# Side-chain swaps in a minibinder for a phage QueD family protein

The target is a 6-pyruvoyl tetrahydropterin synthase/QueD family protein from an uncultured Caudovirales phage.

Target sequence: MTRYVSTKLFENYSVAIRQWKAQHSHCQLLHGYALKFKVWFGSNEPDIDNQLDDMNWIVDYGGFKTPPQGNGLKDWMNDKWDHTMLIEKDDPYLDLFQTMQMEGLCKLVVMDKIGAESAARMVYEHFNEVLSKNDAGRCKCIKVECFENDSNSSIYEEI

Starting binder sequence: GTLDFYAMLAAAALRLARRGNKEARELAIQFAKILVKAAEEQGEDVFSEEYIEEVAEKYGIDPEDLREALREGEEAYEEEERRQ

Computed backbone of the complex, before any changes:
Amino acid sequence: MTRYVSTKLFENYSVAIRQWKAQHSHCQLLHGYALKFKVWFGSNEPDIDNQLDDMNWIVDYGGFKTPPQGNGLKDWMNDKWDHTMLIEKDDPYLDLFQTMQMEGLCKLVVMDKIGAESAARMVYEHFNEVLSKNDAGRCKCIKVECFENDSNSSIYEEI
Amino acid sequence: GTLDFYAMLAAAALRLARRGNKEARELAIQFAKILVKAAEEQGEDVFSEEYIEEVAEKYGIDPEDLREALREGEEAYEEEERRQ
């Protein structure tokens, strides 16, 4: 069985991440990463002849722009990952980081779980939430890979 | 860029540390460690007086506070490397 698949790379996201639960290990409490996300798109249409749009695309790469010109996915990616401090919701230093954000020097994103695995899942789920409302739900996200660096990545994917 | 982002985070922590917050001072050292590591990977010198004065002016901090955080951050980075 064959199908059309397209990909897009979202990269150059500078983050700082705190792994507060690892305080008693040799792992460091804070890490800096340049996150990169590779996103795979497919179709909900079972018939291959109906998978491409009128422009013969799985997805319009220019369609991620700010509404109304696009669906806002690029803005969401920038808001979550670009120059952000990622901190877990139960981190004992949360109030300190919130104070840093109030000083206007950093953007804080509070997450339920910290890690590349969770970041990949967040992107996968949000892309599908948005894409389900576009073009009668023809396009979907089928896989997201989150790279902490060129050597280490985590995947969240449809089976 | 990435170096400026980590310098900004170190500066934010240093402002809070100046107010007496010991946890913020610890964070400033950790951000400085991340900055030192990233600078080494990019071949940049974050210990030059020009860099230190530029960052301190940009983010409104005492350049001596930044210099001390960078020194302690480098020591922490070197300790981390020795354990590898």
């Amino acid at each position: 069985m064959t199908r059309y698949v397209s990909t897009k790379l979202f990269e150059n996201y500078s983050v700082a991440i705190r792994q507060w639960k690892a305080q008693h290990s040799h792992c460091q409490l804070l890490h800096g990463y340049a996150l990169k996300f590779k996103v795979w798109f497919g179709s909900n249409e079972p018939d291959i002849d109906n998978q491409l749009d009128d422009m013969n695309w799985i997805v319009d790469y220019g369609g991620f722009k700010t509404p109304p010109q696009g669906n806002g996915l690029k803005d969401w990616m920038n808001d979550k990952w670009d120059h952000t401090m990622l901190i877990e919701k139960d981190d004992p230093y949360l109030d300190l980081f919130q104070t840093m954000q109030m000083e206007g020097l950093c953007k804080l994103v509070v997450m339920d779980k910290i890690g590349a695995e969770s970041a990949a899942r967040m992107v996968y789920e949000h892309f599908n939430e948005v894409l389900s409302k576009n073009d009668a739900g023809r396009c979907k996200c089928i896989k997201v890979e989150c790279f902490e660096n060129d050597s280490n990545s985590s995947i969240y994917e449809e089976i | 860029g990435t170096l400026d982002f980590y310098a900004m985070l170190a500066a934010a922590a240093l402002r809070l540390a100046r107010r007496g917050n010991k946890e913020a001072r610890e964070l400033a050292i950790q951000f400085a460690k991340i900055l030192v590591k990233a600078a080494e990977e990019q071949g940049e010198d974050v210990f030059s007086e020009e860099y230190i004065e530029e960052v301190a002016e940009k983010y409104g901090i005492d350049p001596e506070d930044l210099r001390e955080a960078l020194r302690e951050g480098e020591e922490a980075y070197e300790e981390e490397e020795r354990r590898q």

Every structure and outcome described here is a computational prediction, not a measurement.

## E23R

What happens when E23R reverses a charge in the binder's second helix?

The swap is predicted to be helpful, and this design becomes the parent, the base for further swaps. Glutamate rests only against target Y93. Arginine keeps that contact, reaches target L96, hydrogen-bonds to the P92 backbone and forms a salt bridge with D95. A long, positive side chain probably suits this acidic neighbor better. Binder L9 also gains contact with target M85.

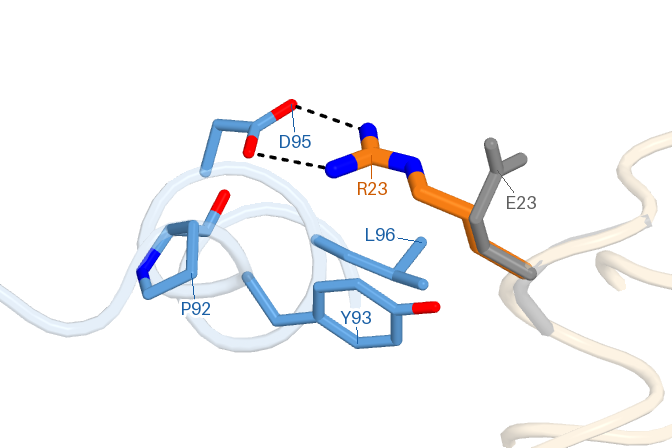
E23R beside target P92, Y93, D95 and L96, with the old side chain gray, the new one orange and target residues blue. Only one of the repeated predictions is pictured each time, with dashes for its possible hydrogen bonds; the discussion ignores those that don't recur across predictions.

## A12L

How does the design fare with A12L in the first helix?

Leucine is predicted to be harmful, so the parent keeps alanine. The side chain trades target L105 for G104 and C106, while binder Q30 gains a hydrogen bond to the target L30 backbone. These contacts do not clearly explain the setback, though leucine's particular shape may fit poorly.

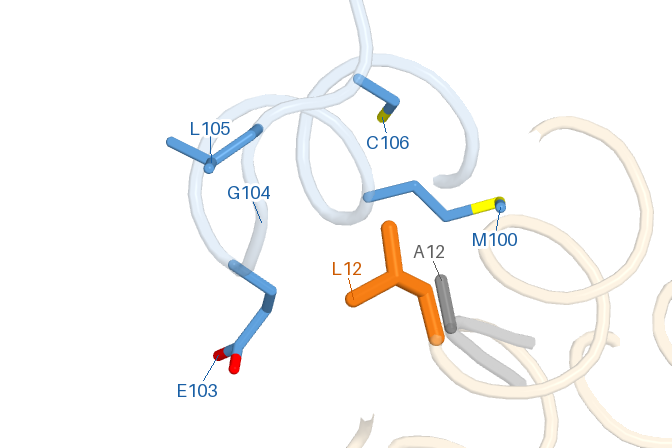
A12L with target M100, E103, G104, L105 and C106.

## T2R

What does T2R do at the start of the first helix?

It is predicted to be harmless, but brings no real gain and is not kept. Threonine hydrogen-bonds to target S14, whereas arginine simply lies against S14 and A34. Hydrogen bonds from binder G1 to target H83 and from binder K33 to target L30 also disappear. The new contact may offset these losses, or the bonds may contribute little.

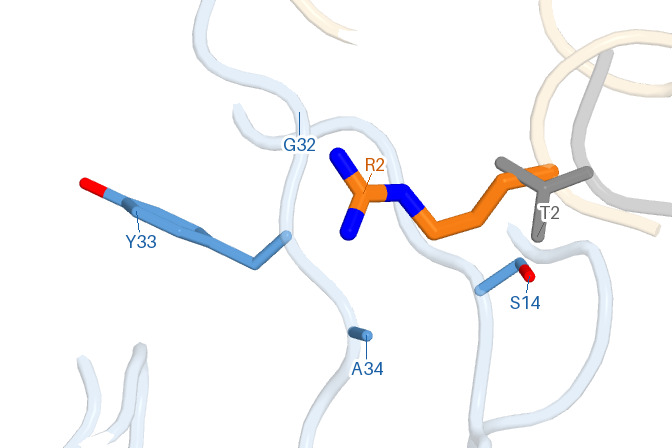
T2R near target S14, G32, Y33 and A34.

## R15K

Does it matter when R15K exchanges one positive residue for another in the first helix?

The exchange is predicted to be harmless, and the parent stays as it is. Arginine leans on target L105, which the shorter lysine hardly reaches. Other contacts shift both ways: binder F31 gains target F97, for example, while binder L9 loses target M85. Arginine's contact with L105 seems dispensable.

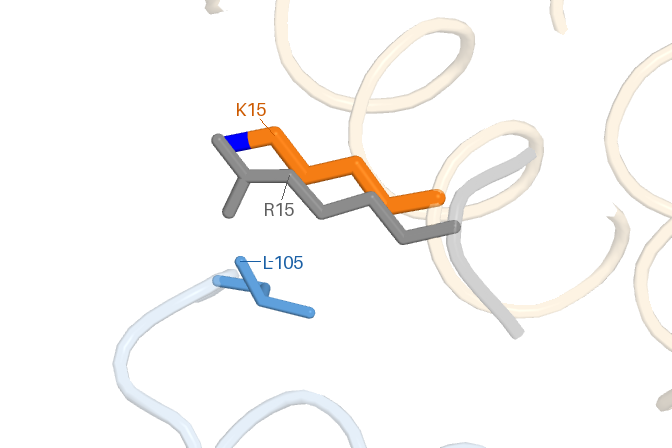
R15K next to target L105.

## F5N

What follows when F5N puts a small amide in the first helix?

This swap is predicted to be very harmful and is dropped. Phenylalanine sits among target S14, V15, H83 and T84, bridging separate stretches of the chain. With asparagine, the binder cannot be placed reliably, so there are no new contacts to compare. A small polar group probably cannot replace the ring's broad nonpolar surface.

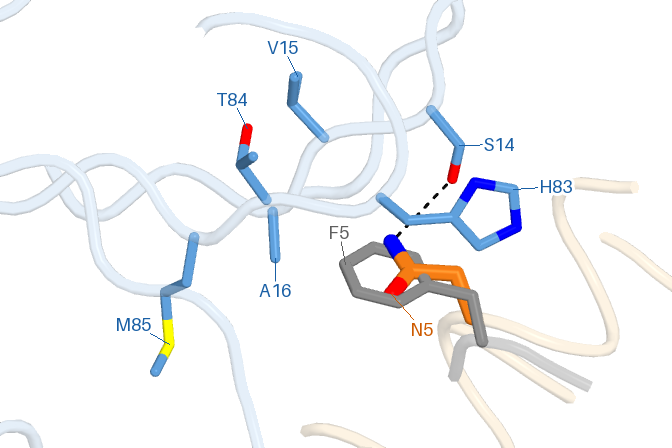
F5N among target S14, V15, A16, H83, T84 and M85.

## F31Y

F31Y adds a hydroxyl to a ring in the second helix; what is the effect?

The addition is predicted to be strongly harmful, so phenylalanine stays. It nestles against target L30, M85 and M100, and tyrosine loses M100 from that group. Binder L9 also parts from target M85, and binder L27 from target Y93. The likely cause is a polar hydroxyl pushed into a hydrophobic patch, where it finds no hydrogen-bond partner.

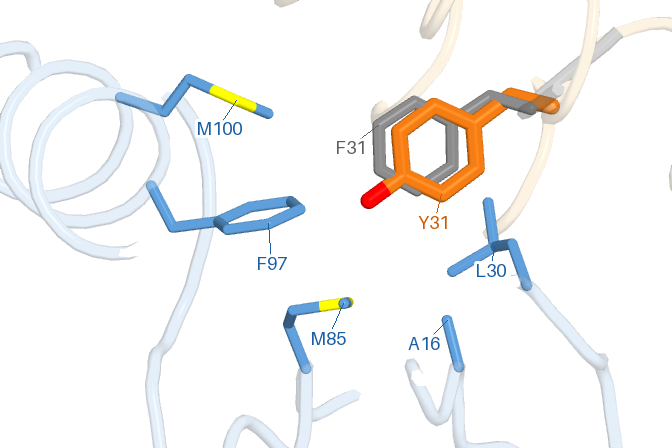
F31Y with target A16, L30, M85, F97 and M100.

## K33R

How does K33R, in the second helix, compare with the parent?

Arginine is predicted to be helpful and joins R23 in the new parent. Like lysine, it hydrogen-bonds to the target L30 backbone, but it also lies against target L29. Binder Q30 gains a bond to that same backbone and binder L16 reaches target M100, although binder A12 loses target L105. The broad guanidinium group may seat the helix better along the target loop.

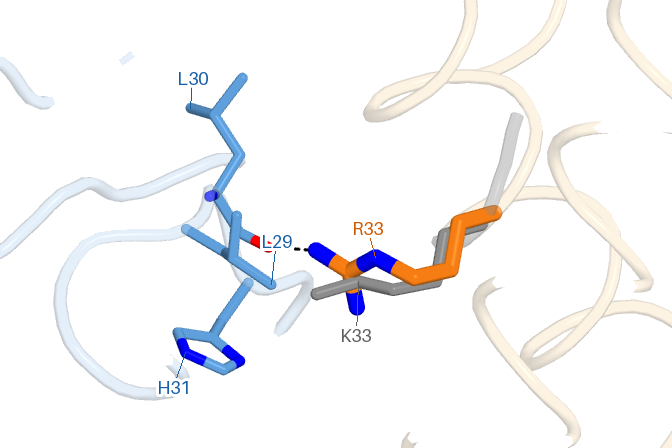
K33R beside target L29, L30 and H31.

## K58L

What comes of K58L in the binder's third helix?

The change is predicted to be harmful and is left behind. Neither side chain makes lasting contact with the target. Elsewhere, binder A12 and F31 gain target L105 and M85, respectively, while binder L9 and L16 lose target C106 and M100. No direct contact explains the result, so the effect may pass through the binder's own fold.

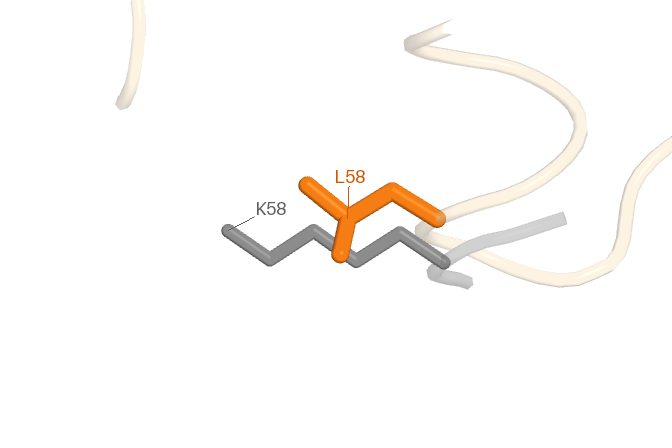
K58L, with no target residue close enough to be drawn.

## Q30L

How does the design respond when Q30L makes a second-helix position nonpolar?

The swap is predicted to be severely harmful, and the parent retains glutamine. Glutamine touches target L29 and L30 and hydrogen-bonds to the latter's backbone. Leucine meets target H26, C27 and L30, but its side chain cannot form that bond. Backbone groups in this loop appear to need a polar partner more than extra hydrophobic contact.

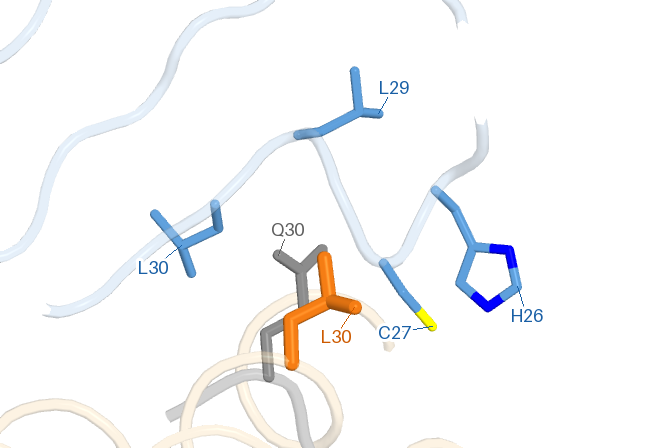
Binder swap Q30L with target H26, C27, L29 and L30.

## A13N

What is the result of A13N in the first helix?

Asparagine is predicted to be harmful here and is not adopted. Alanine only grazes target M100. Asparagine presses against it, but binder L16 loses target T99 and M100, and binder L9 loses target C106. The larger, polar side chain may crowd its hydrophobic neighbors off the target.

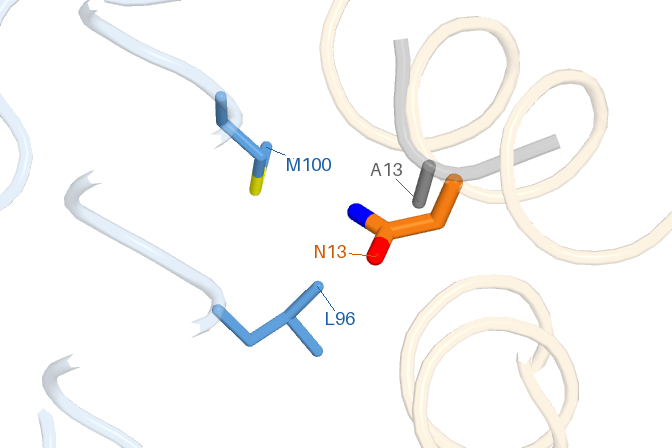
A13N near target L96 and M100.

## I34W

What happens when I34W places tryptophan in the second helix?

The outcome is predicted to be very harmful, so isoleucine remains. Isoleucine contacts target L30 and H31, and tryptophan extends this to A16 and G32. The first helix gains some contacts too, but binder T2 and Y6 lose their hydrogen bonds to target S14 and V15, and binder L9 loses target C106. The bulky ring plausibly shifts how that helix sits.

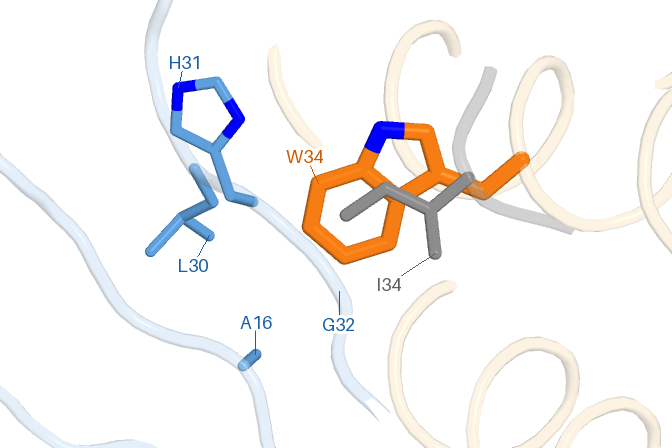
I34W with target A16, L30, H31 and G32.

## A12I

How does A12I, another swap at position 12 of the first helix, turn out?

Isoleucine is predicted to be helpful, and the parent now carries it alongside R23 and R33. Alanine only skims target M100 and C106, whereas isoleucine settles against both and against E103. Since leucine is the same size yet predicted to be harmful, branching close to the backbone may be what fits. The two swaps have different parents, however, so the comparison is imperfect.

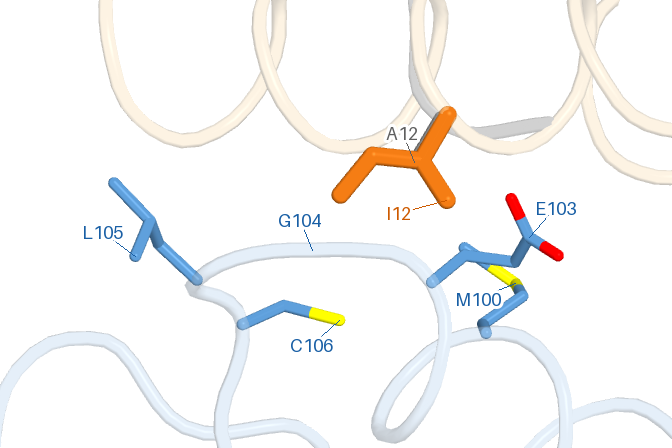
A12I among target M100, E103, G104, L105 and C106.

## F5L

What does F5L, an aromatic-to-aliphatic swap in the first helix, do to the design?

It is predicted to be highly harmful and is discarded. The parent's ring contacts target S14, V15, H83 and T84, but the leucine design yields no trustworthy binding arrangement. Together with F5N, this suggests that hydrophobicity alone is insufficient and that the ring's size or flatness matters.

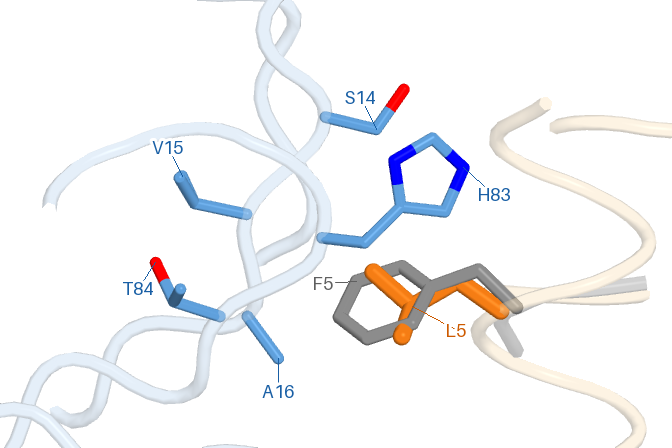
F5L laid onto the earlier design's pose, with target S14, V15, A16, H83 and T84.

## M8Q

How much changes when M8Q brings a polar group into the first helix?

Glutamine is predicted to be harmless, though with no clear benefit methionine stays. Methionine lies against target L105 and C106, while glutamine merely brushes G104 and L105. Binder Y6 gains a hydrogen bond to the target Y33 backbone and binder I12 reaches target G104, while binder L16 loses target E103. These shifts may roughly cancel.

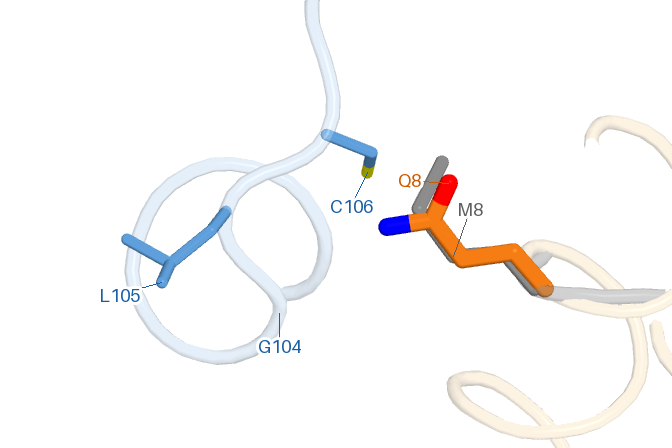
M8Q beside target G104, L105 and C106.

## N21E

What is the effect of N21E, in the loop between the binder's first two helices?

The added negative charge is predicted to be harmless, and the parent is unchanged. Glutamate makes fuller contact with target L96, which asparagine scarcely meets, and binder L9 gains target M100. Neither addition seems to count for much.

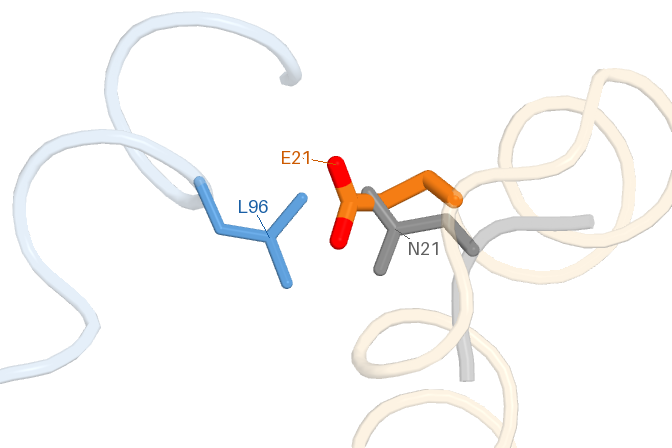
N21E next to target L96.

## L16I

Where does L16I, which moves a side-chain branch in the first helix, leave the design?

It stays about level with the parent: the swap is predicted to be harmless and is not carried forward. Isoleucine keeps leucine's contacts with target T99, M100 and E103 and adds L96, while binder L9 gains target M100. This surface apparently accepts either hydrophobic shape.

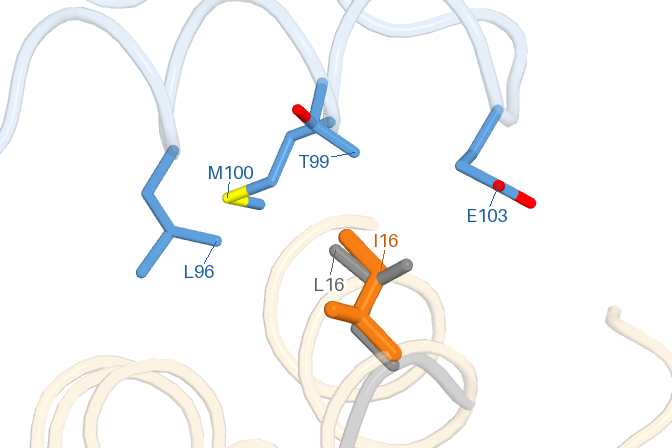
L16I with target L96, T99, M100 and E103.

## The final design and what the target wants

The best design combines E23R, K33R and A12I. It is predicted to be far better than the starting binder, and its interface is modelled with confidence.

Final sequence: GTLDFYAMLAAIALRLARRGNKRARELAIQFARILVKAAEEQGEDVFSEEYIEEVAEKYGIDPEDLREALREGEEAYEEEERRQ

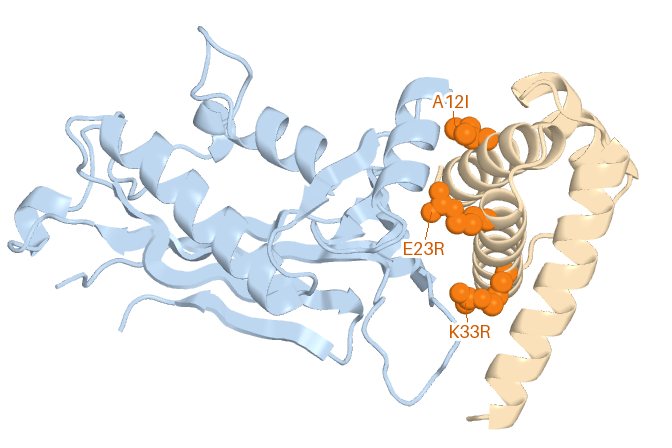
The whole final complex, with the target pale blue, the binder pale orange and the side chains changed by A12I, E23R and K33R as orange spheres.

The predictions favor a closely fitted hydrophobic center. This means phenylalanine at binder position 5 against target S14, V15, H83 and T84, phenylalanine at 31 against target L30 and M100, and isoleucine at 34 beside target L30 to G32. Isoleucine at binder position 12 extends the contact across target M100, E103 and C106, and position 16 takes either leucine or isoleucine.

Around this center, they favor polar side chains with specific partners: arginine at binder position 23 for target D95, and glutamine at 30 and arginine at 33 for the backbone of the target loop around L30. Binder positions 2, 8, 15 and 21 each tolerate the one alternative tried.

In the binder, the predictions argue most strongly against losing the ring at 5, adding a hydroxyl at 31, or placing leucine at 30 or tryptophan at 34. They also disfavor leucine at 12, asparagine at 13 and, even away from the interface, leucine at 58. Added contact appears to pay only when its shape and polarity suit the site.